Substitutions in a helical minibinder against an MFS transporter

A protein surface that mixes long charged side chains with a few nonpolar ones poses an awkward chemical problem: a binder has to cover the nonpolar atoms without stranding the charges, which are already well served by water. The target here was an MFS transporter, possibly just one domain of it, and the binder was a helical miniprotein of 73 residues. All structures and outcomes were computed, so every statement about binding is a prediction and none is a measurement.

Target sequence: MAPHYFDPDPAAPSRAATVTLVLPDLHLRLDTDRGVFSPDRVDLGTRILLETVPPPPDRGTLLDLGCGYGPIALTMARRAPHAAVVGVDTNRRALDLARRNAAANGVANASFHAAPAAGNPPQPGSPLAGPFAALWSNPPIRIGKQALHALLAIWLSRLEEGAHAHLVVHKHLGADSLHRWLEETGRPTERVASRAGYRILRTTHHA

Starting binder sequence: MRSRDDEEEEERDVREMRELARLEMEQIRRRTRDREARRRIKRNLRDFARDEFREFFPDLSDEDFEELWRGLD

This is the structural model for those sequences.
């Protein structure tokens, strides 16, 4: 099979790159790899999320859903040094990069885990079981709407009572549809920012 | 039919994208002192921004992107 969709260069080696994430309160130097399907810079939606959202609770367990090479999780960890941050992703090369990036940036309160098989909740007692004091995500919208809703239903249900999730989605990639679905499924949701076409949705968990 | 409000929102979104790119270019200049590395990073940033522009503003042309990007490099 030709490396076309996720690796358009048919002979492409792993290509290490370094990007810098500069936020008003912190700086991270992050190694990335083209095989992770990460951009040569931190994704614009991720940057808008991190520049907009208030610091997470500095306690409990925090979740980065779809953590990639770690920009969201490592930011959460730096902003909440007394919390435990867990990052979850399906891409094992991304998780290895995230672990290396945590070490390289002196972050000790983040750990990175493979997602359960599609459609399955995390195992009881695992680091991914929750409950979570916050969830931040640039979610994998390209898996399709039904799969995205199923994924979010699993993880949002594991928030603590009254806890918030913050999701970044572009208006042309279903942000309004996602907002409506969250409301229709009992999750009060507010658009807390709109910037460069990206919407930041804050949804609140109630049991 | 697109409303005038939709056109104004798109124009604002494009301006905000340019401003975010401008700030990133400034940070690259401040934090990357090696001239060759800085030029390479800026080129990659431009290429990625062009791809985002095409994806999220399909009614605008490559020439519109080039005009937006002029002066940031």
């Amino acid at each position: 099979m030709a490396p076309h969709y996720f690796d358009p260069d048919p002979a492409a080696p792993s290509r290490a790159a370094t990007v810098t994430l500069v936020l008003p309160d912190l700086h991270l130097r992050l190694d990335t790899d083209r095989g992770v399907f990460s951009p040569d810079r931190v994704d614009l939606g991720t940057r808008i999320l991190l520049e907009t959202v208030p610091p997470p609770p500095d306690r409990g367990t925090l979740l980065d859903l779809g953590c990639g090479y770690g920009p969201i999780a490592l930011t959460m960890a730096r902003r909440a040094p007394h919390a435990a941050v867990v990052g979850v992703d399906t891409n094992r090369r991304a998780l290895d990069l995230a672990r290396r990036n945590a070490a390289a940036n002196g972050v000790a309160n983040a750990s990175f885990h493979a997602a359960p098989a599609a459609g399955n909740p995390p195992q009881p007692g695992s680091p991914l079981a929750g409950p979570f004091a916050a969830l931040w995500s640039n979610p994998p919208i390209r898996i399709g709407k039904q799969a995205l809703h199923a994924l979010l239903a699993i993880w949002l249900s594991r928030l603590e009572e009254g806890a918030h999730a913050h999701l970044v989605v572009h208006k042309h990639l279903g942000a309004d549809s996602l907002h409506r679905w969250l409301e229709e499924t009992g999750r009060p949701t507010e658009r807390v920012a709109s910037r460069a076409g990206y919407r930041i949705l804050r949804t609140t968990h109630h049991a | 039919m697109r409303s005038r409000d939709d056109e104004e929102e798109e124009e604002r979104d494009v301006r905000e994208m340019r401003e975010l790119a401008r700030l990133e270019m400034e940070q690259i200049r401040r934090r990357t002192r090696d001239r060759e590395a800085r030029r390479r990073i800026k080129r990659n940033l431009r290429d990625f921004a062009r791809d985002e522009f095409r994806e999220f503003f399909p009614d605008l042309s490559d020439e519109d992107f080039e005009e937006l990007w002029r002066g940031l490099d």

Each step altered the working design, meaning the best binder so far, and was compared with it. At the outset this was the starting sequence, which the modelling could not place on the target with confidence.

The first step, Glu9→Tyr + Leu45→Trp, underperformed in silico. It put aromatic rings into the binder's first and second helices, at the cost of a negative charge. Neither version had a reliable pose, so no contact could be blamed.

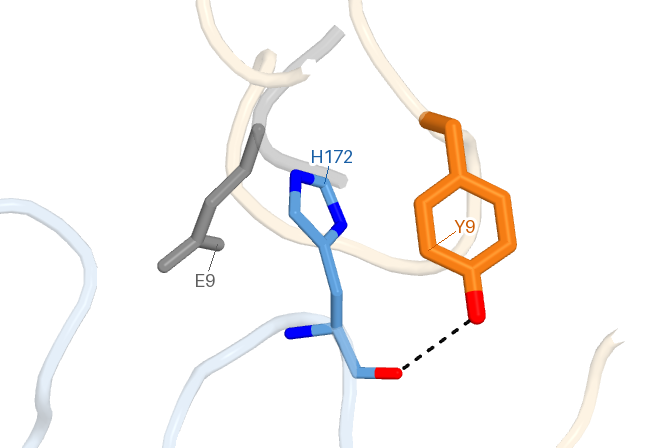
Glu9→Tyr near target His172, with the old binder laid onto the new pose; in the close-ups the old side chain is gray, the new one orange and target residues blue. Here and below, any dashes link polar atoms that lie close in one sampled model; the text counts only contacts that most of the models share.

Asp13→Arg + Glu24→Met + Gln27→Leu also underperformed. Together these made the first helix more positive and more hydrophobic, and its placement on the target stayed uncertain.

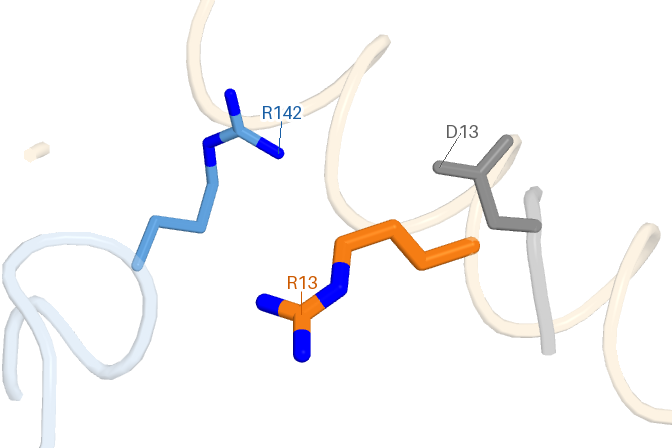
Asp13→Arg and target Arg142, with the old binder laid onto the new pose.

Glu9→Ser, tried alone, underperformed the working design. A small hydroxyl replaced a long acidic side chain in the first helix. The charge may have mattered, but there was no dependable interface to confirm it.

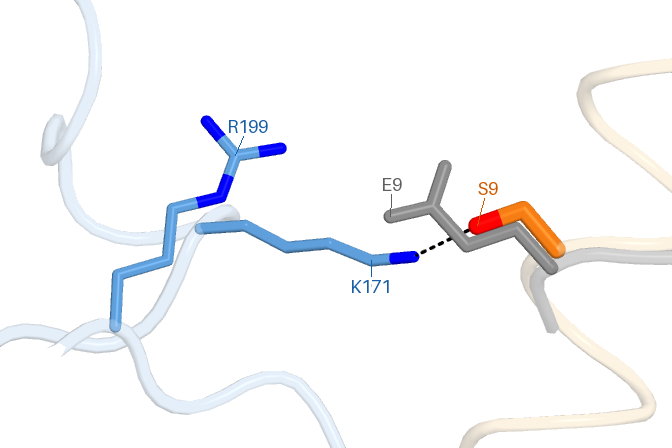
Glu9→Ser with target Lys171 and Arg199.

Next came Leu20→Arg + Glu24→Gln + Arg31→Tyr, which underperformed. The first helix lost a leucine and an acid while gaining an aromatic ring, and the binder remained without a convincing pose.

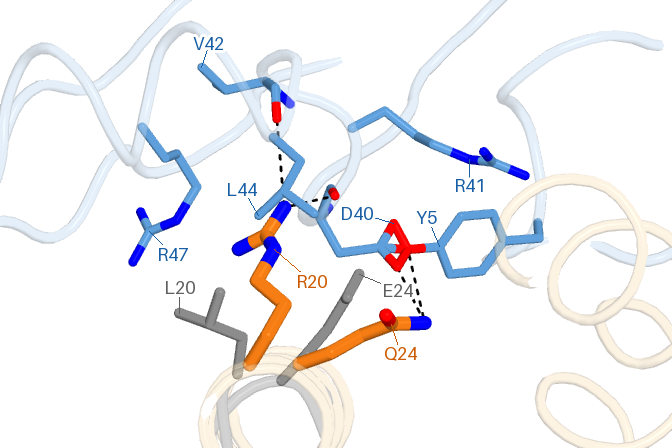
Leu20→Arg and Glu24→Gln near target Arg41, Leu44 and Arg47, with the old binder laid onto the new pose.

With Phe48→Trp + Phe56→Asn, the variant underperformed in silico. One ring in the second helix grew and another gave way to a polar amide. The model was too uncertain to say what either touched.

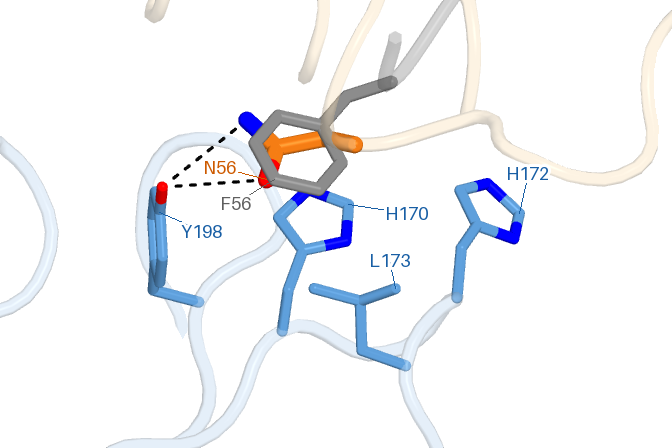
Phe56→Asn with target His170, His172, Leu173 and Tyr198.

Leu20→Gln + Phe56→Met likewise underperformed. It made a nonpolar position in the first helix polar and put a flexible chain in place of a ring in the second, again without yielding a trustworthy complex.

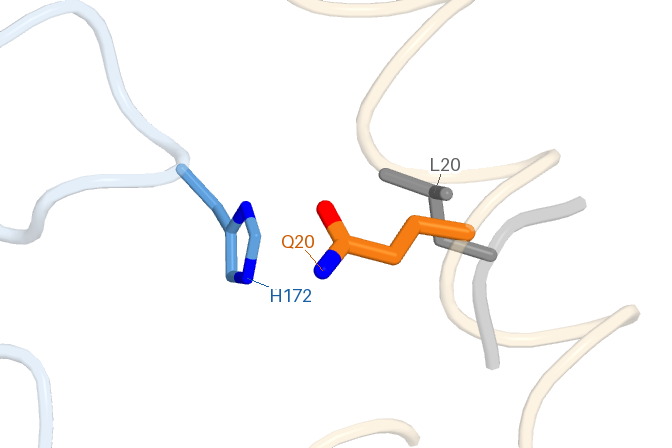
Leu20→Gln and target His172, with the old binder laid onto the new pose.

Met17→Ala underperformed on its own. Trimming this first-helix side chain to a methyl removed nonpolar surface, though the unsettled pose left it unclear what that surface had been doing.

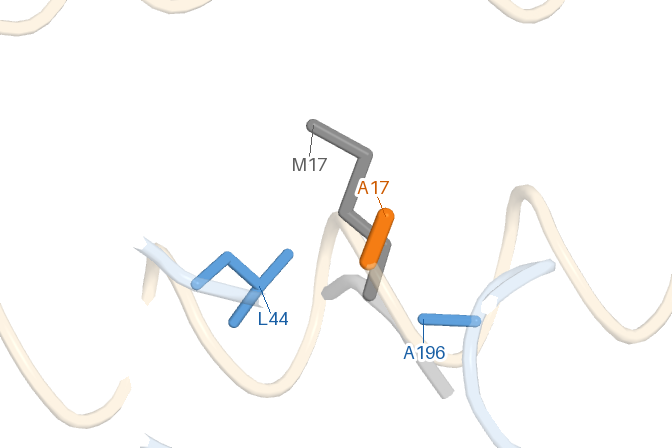
Met17→Ala with target Leu44 and Ala196.

The charge reversal Glu55→Arg, in the second helix, underperformed. Added positive charge might have been unwelcome on an arginine-bearing surface, but no reliable contacts supported that guess.

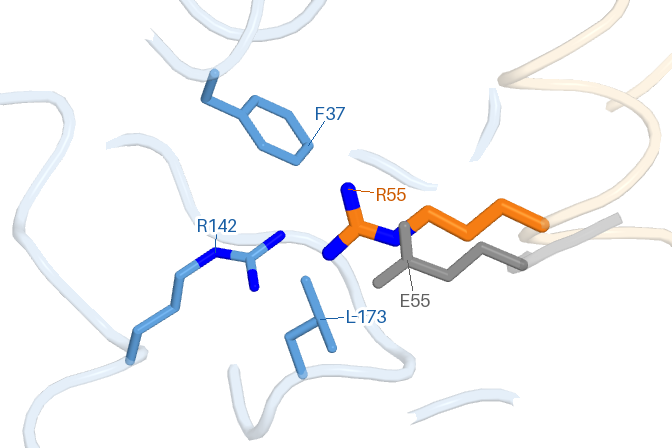
Glu55→Arg with target Phe37, Arg142 and Leu173.

Glu9→Asp + Asn44→Tyr underperformed the working design. The acid in the first helix was shortened and an amide in the second became a bulky phenol. The binder still found no definite position.

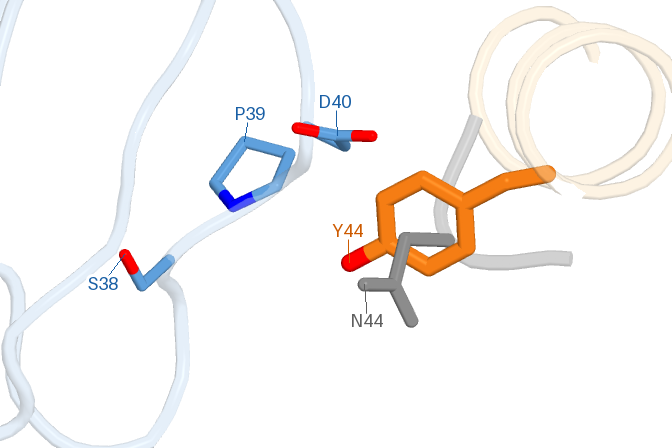
Asn44→Tyr with target Ser38, Pro39 and Asp40.

When Glu16→Tyr was tried, it underperformed. Exchanging this first-helix acid for an aromatic ring did not settle the pose, leaving the result unexplained.

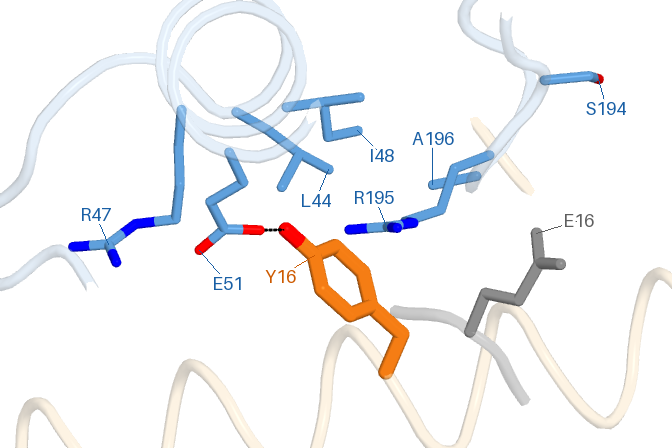
Glu16→Tyr with target residues including Leu44, Arg47, Arg195 and Ala196.

Glu52→Arg + Phe56→Leu underperformed as well. The second helix had a charge reversed and a ring made aliphatic, and the two effects could not be separated. With no credible interface here either, the starting sequence remained the working design.

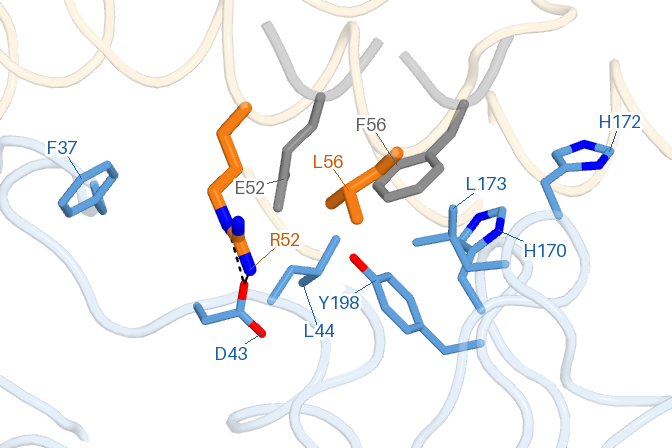
Glu52→Arg and Phe56→Leu with target residues including Asp43, His170, Leu173 and Tyr198.

Glu16→Gln + Glu24→Asp + Ala37→Glu outperformed the working design in silico and replaced it. There was now a confident pose to read. In the first helix, Gln16 lay against target Arg195 and Ala196 and hydrogen-bonded to the Ala196 backbone, while Asp24 formed salt bridges with target Arg41 and Arg47. Glu37, in the second helix, made no persistent contact with the target.

The chemistry was plausible, since an amide can donate a hydrogen bond where a carboxylate cannot, and a short acid can sit between two arginines. However, the three substitutions arrived together, and none could be credited individually.

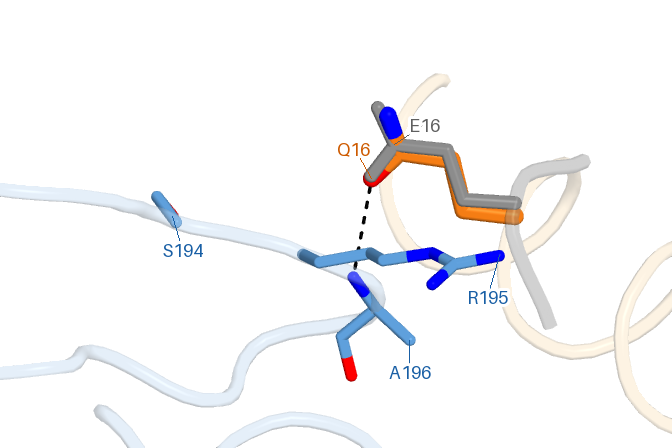
Glu16→Gln with target Ser194, Arg195 and Ala196.

Leu23→Glu + Phe48→Thr outperformed by a large margin, and both were carried forward. Leu23, in the first helix, had only grazed target Arg47; the glutamate made a salt bridge with it, despite coming close to the like charge of target Glu51. In the second helix, Phe48 had rested against target Arg41, which the smaller threonine scarcely reached. A second acid on Arg47 is an attractive explanation, but removing the ring might also have given Arg41 room to meet its acidic partners.

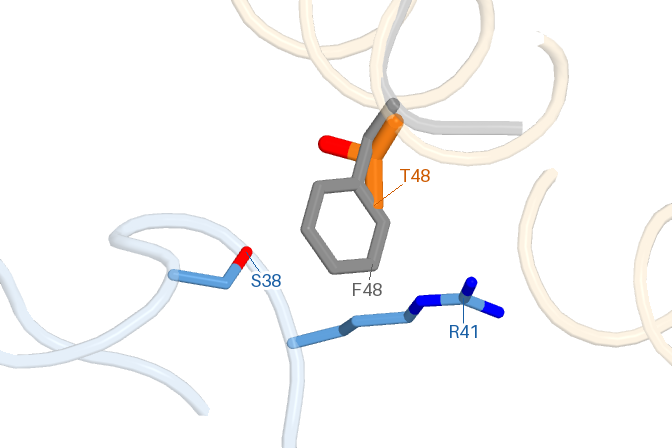
Phe48→Thr with target Ser38 and Arg41.

Phe56→Leu, this time alone, outperformed the working design and was kept. At the end of the second helix, the phenylalanine had packed against target His170, Leu173 and Tyr198, with a backbone hydrogen bond to His172. Leucine retained the packing and lost the hydrogen bond. In the loop that follows, binder Phe57 gained contact with target His170, and binder Pro58 with target His172.

There were apparent costs: binder Glu52 approached target Asp43, and salt bridges disappeared from binder Glu9 to target Lys171 and from binder Arg40 to target Asp40. The smaller side chain perhaps let the loop settle against the histidines. Its earlier underperformance had come alongside Glu52→Arg and in a different background, so that step had not tested leucine by itself.

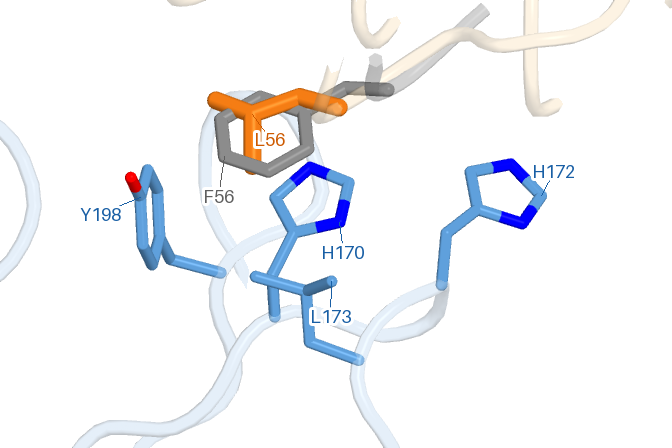
Phe56→Leu with target His170, His172, Leu173 and Tyr198.

Arg30→Ala performed about level with the working design and was not adopted. Neither side chain at this first-helix position held a lasting contact with the target, consistent with the indifferent result.

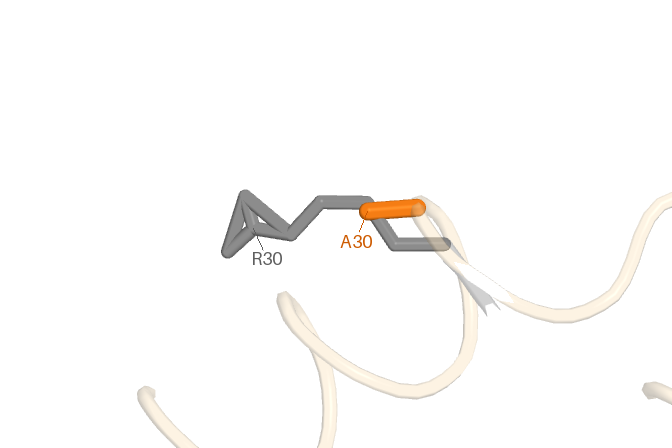
Arg30→Ala, with no target residue close enough to be drawn.

Met17→Ala, repeated in the current background, underperformed severely in silico. The methionine had packed on target Leu44, whereas alanine only brushed Leu44 and Ala196. The likely cause was a gap over a nonpolar part of the target that the longer side chain had covered. This agreed in direction with the same substitution in the starting design.

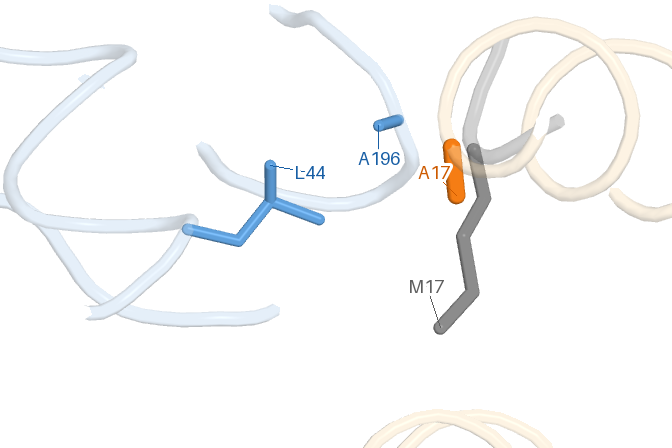
Met17→Ala with target Leu44 and Ala196.

Ala21→Ser underperformed by a wide margin, and the confident pose was lost. Ala21, in the first helix, had made no steady contact with the target, so the interface offered no direct explanation. Serine is more polar and less favorable in a helix, and it may have disturbed the binder's own structure.

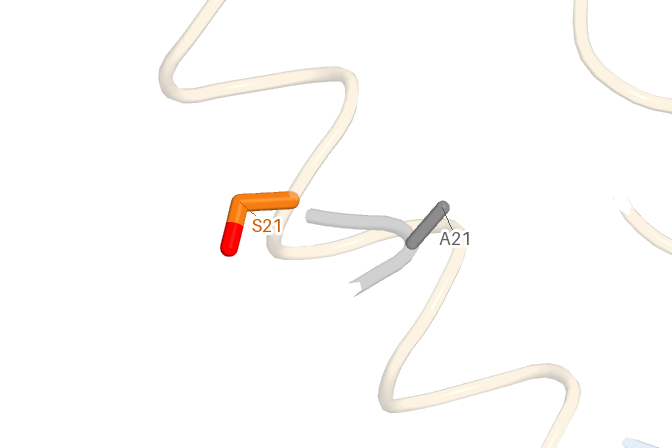
Ala21→Ser, with the variant laid onto the earlier design's pose and no target residue close enough to be drawn.

Phe65→Arg underperformed the working design. Neither residue at this third-helix position engaged the target steadily, yet contacts shifted elsewhere. Binder Leu20 lost its packing on target Arg47, and binder Glu23 gained a salt bridge with target Arg195. Binder Ile41 met target Asp40, binder Phe57 met target His172, and the like-charge approaches of binder Glu23 and Glu52 vanished. These mixed changes did not account for the outcome. Possibly the phenylalanine had helped hold the helices together.

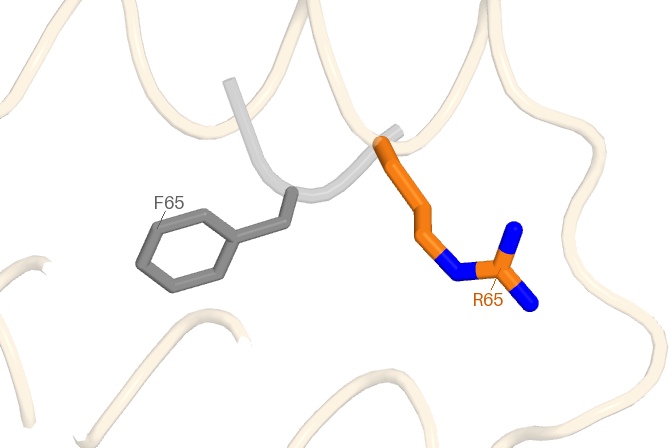
Phe65→Arg, with no target residue close enough to be drawn.

The best design overall therefore carried Glu16→Gln + Leu23→Glu + Glu24→Asp + Ala37→Glu + Phe48→Thr + Phe56→Leu. It far outperformed the starting sequence in silico and had a confidently predicted interface.

Final binder sequence: MRSRDDEEEEERDVRQMRELAREDMEQIRRRTRDREERRRIKRNLRDTARDEFRELFPDLSDEDFEELWRGLD

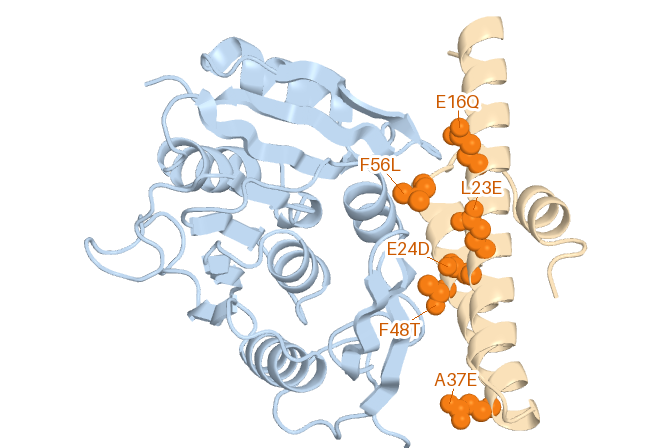
The whole final complex, with the target pale blue, the binder pale orange and side chains that differ from the start as orange spheres.

What the predictions favored for this target was a pair of nonpolar contacts surrounded by acids. In the first, binder Met17 and Leu20 covered target Leu44, with Leu20 also reaching Arg47, Ile48 and Arg195; position 17 appeared to need a long nonpolar side chain. In the second, binder Leu56 sat against target His170, Leu173 and Tyr198, supported by Phe57 and Pro58, and leucine was preferred there to phenylalanine. Binder Gln16 supplied an amide to the backbone of target Ala196.

Around these, binder acids met the target's basic residues: Glu9 paired with Arg199, Glu10 and Asp13 with Lys171, Glu23 and Asp24 with Arg47, Asp24 and Glu52 with Arg41, and Glu55 with Arg142. Most of these pairs were not tested singly, but every variant that put arginine in place of one of those acids underperformed, albeit before there was a reliable pose.

The predictions thus favored keeping those positions acidic, and argued against shortening Met17 or making Ala21 or Phe65 polar, even though the last two had no steady contact with the target.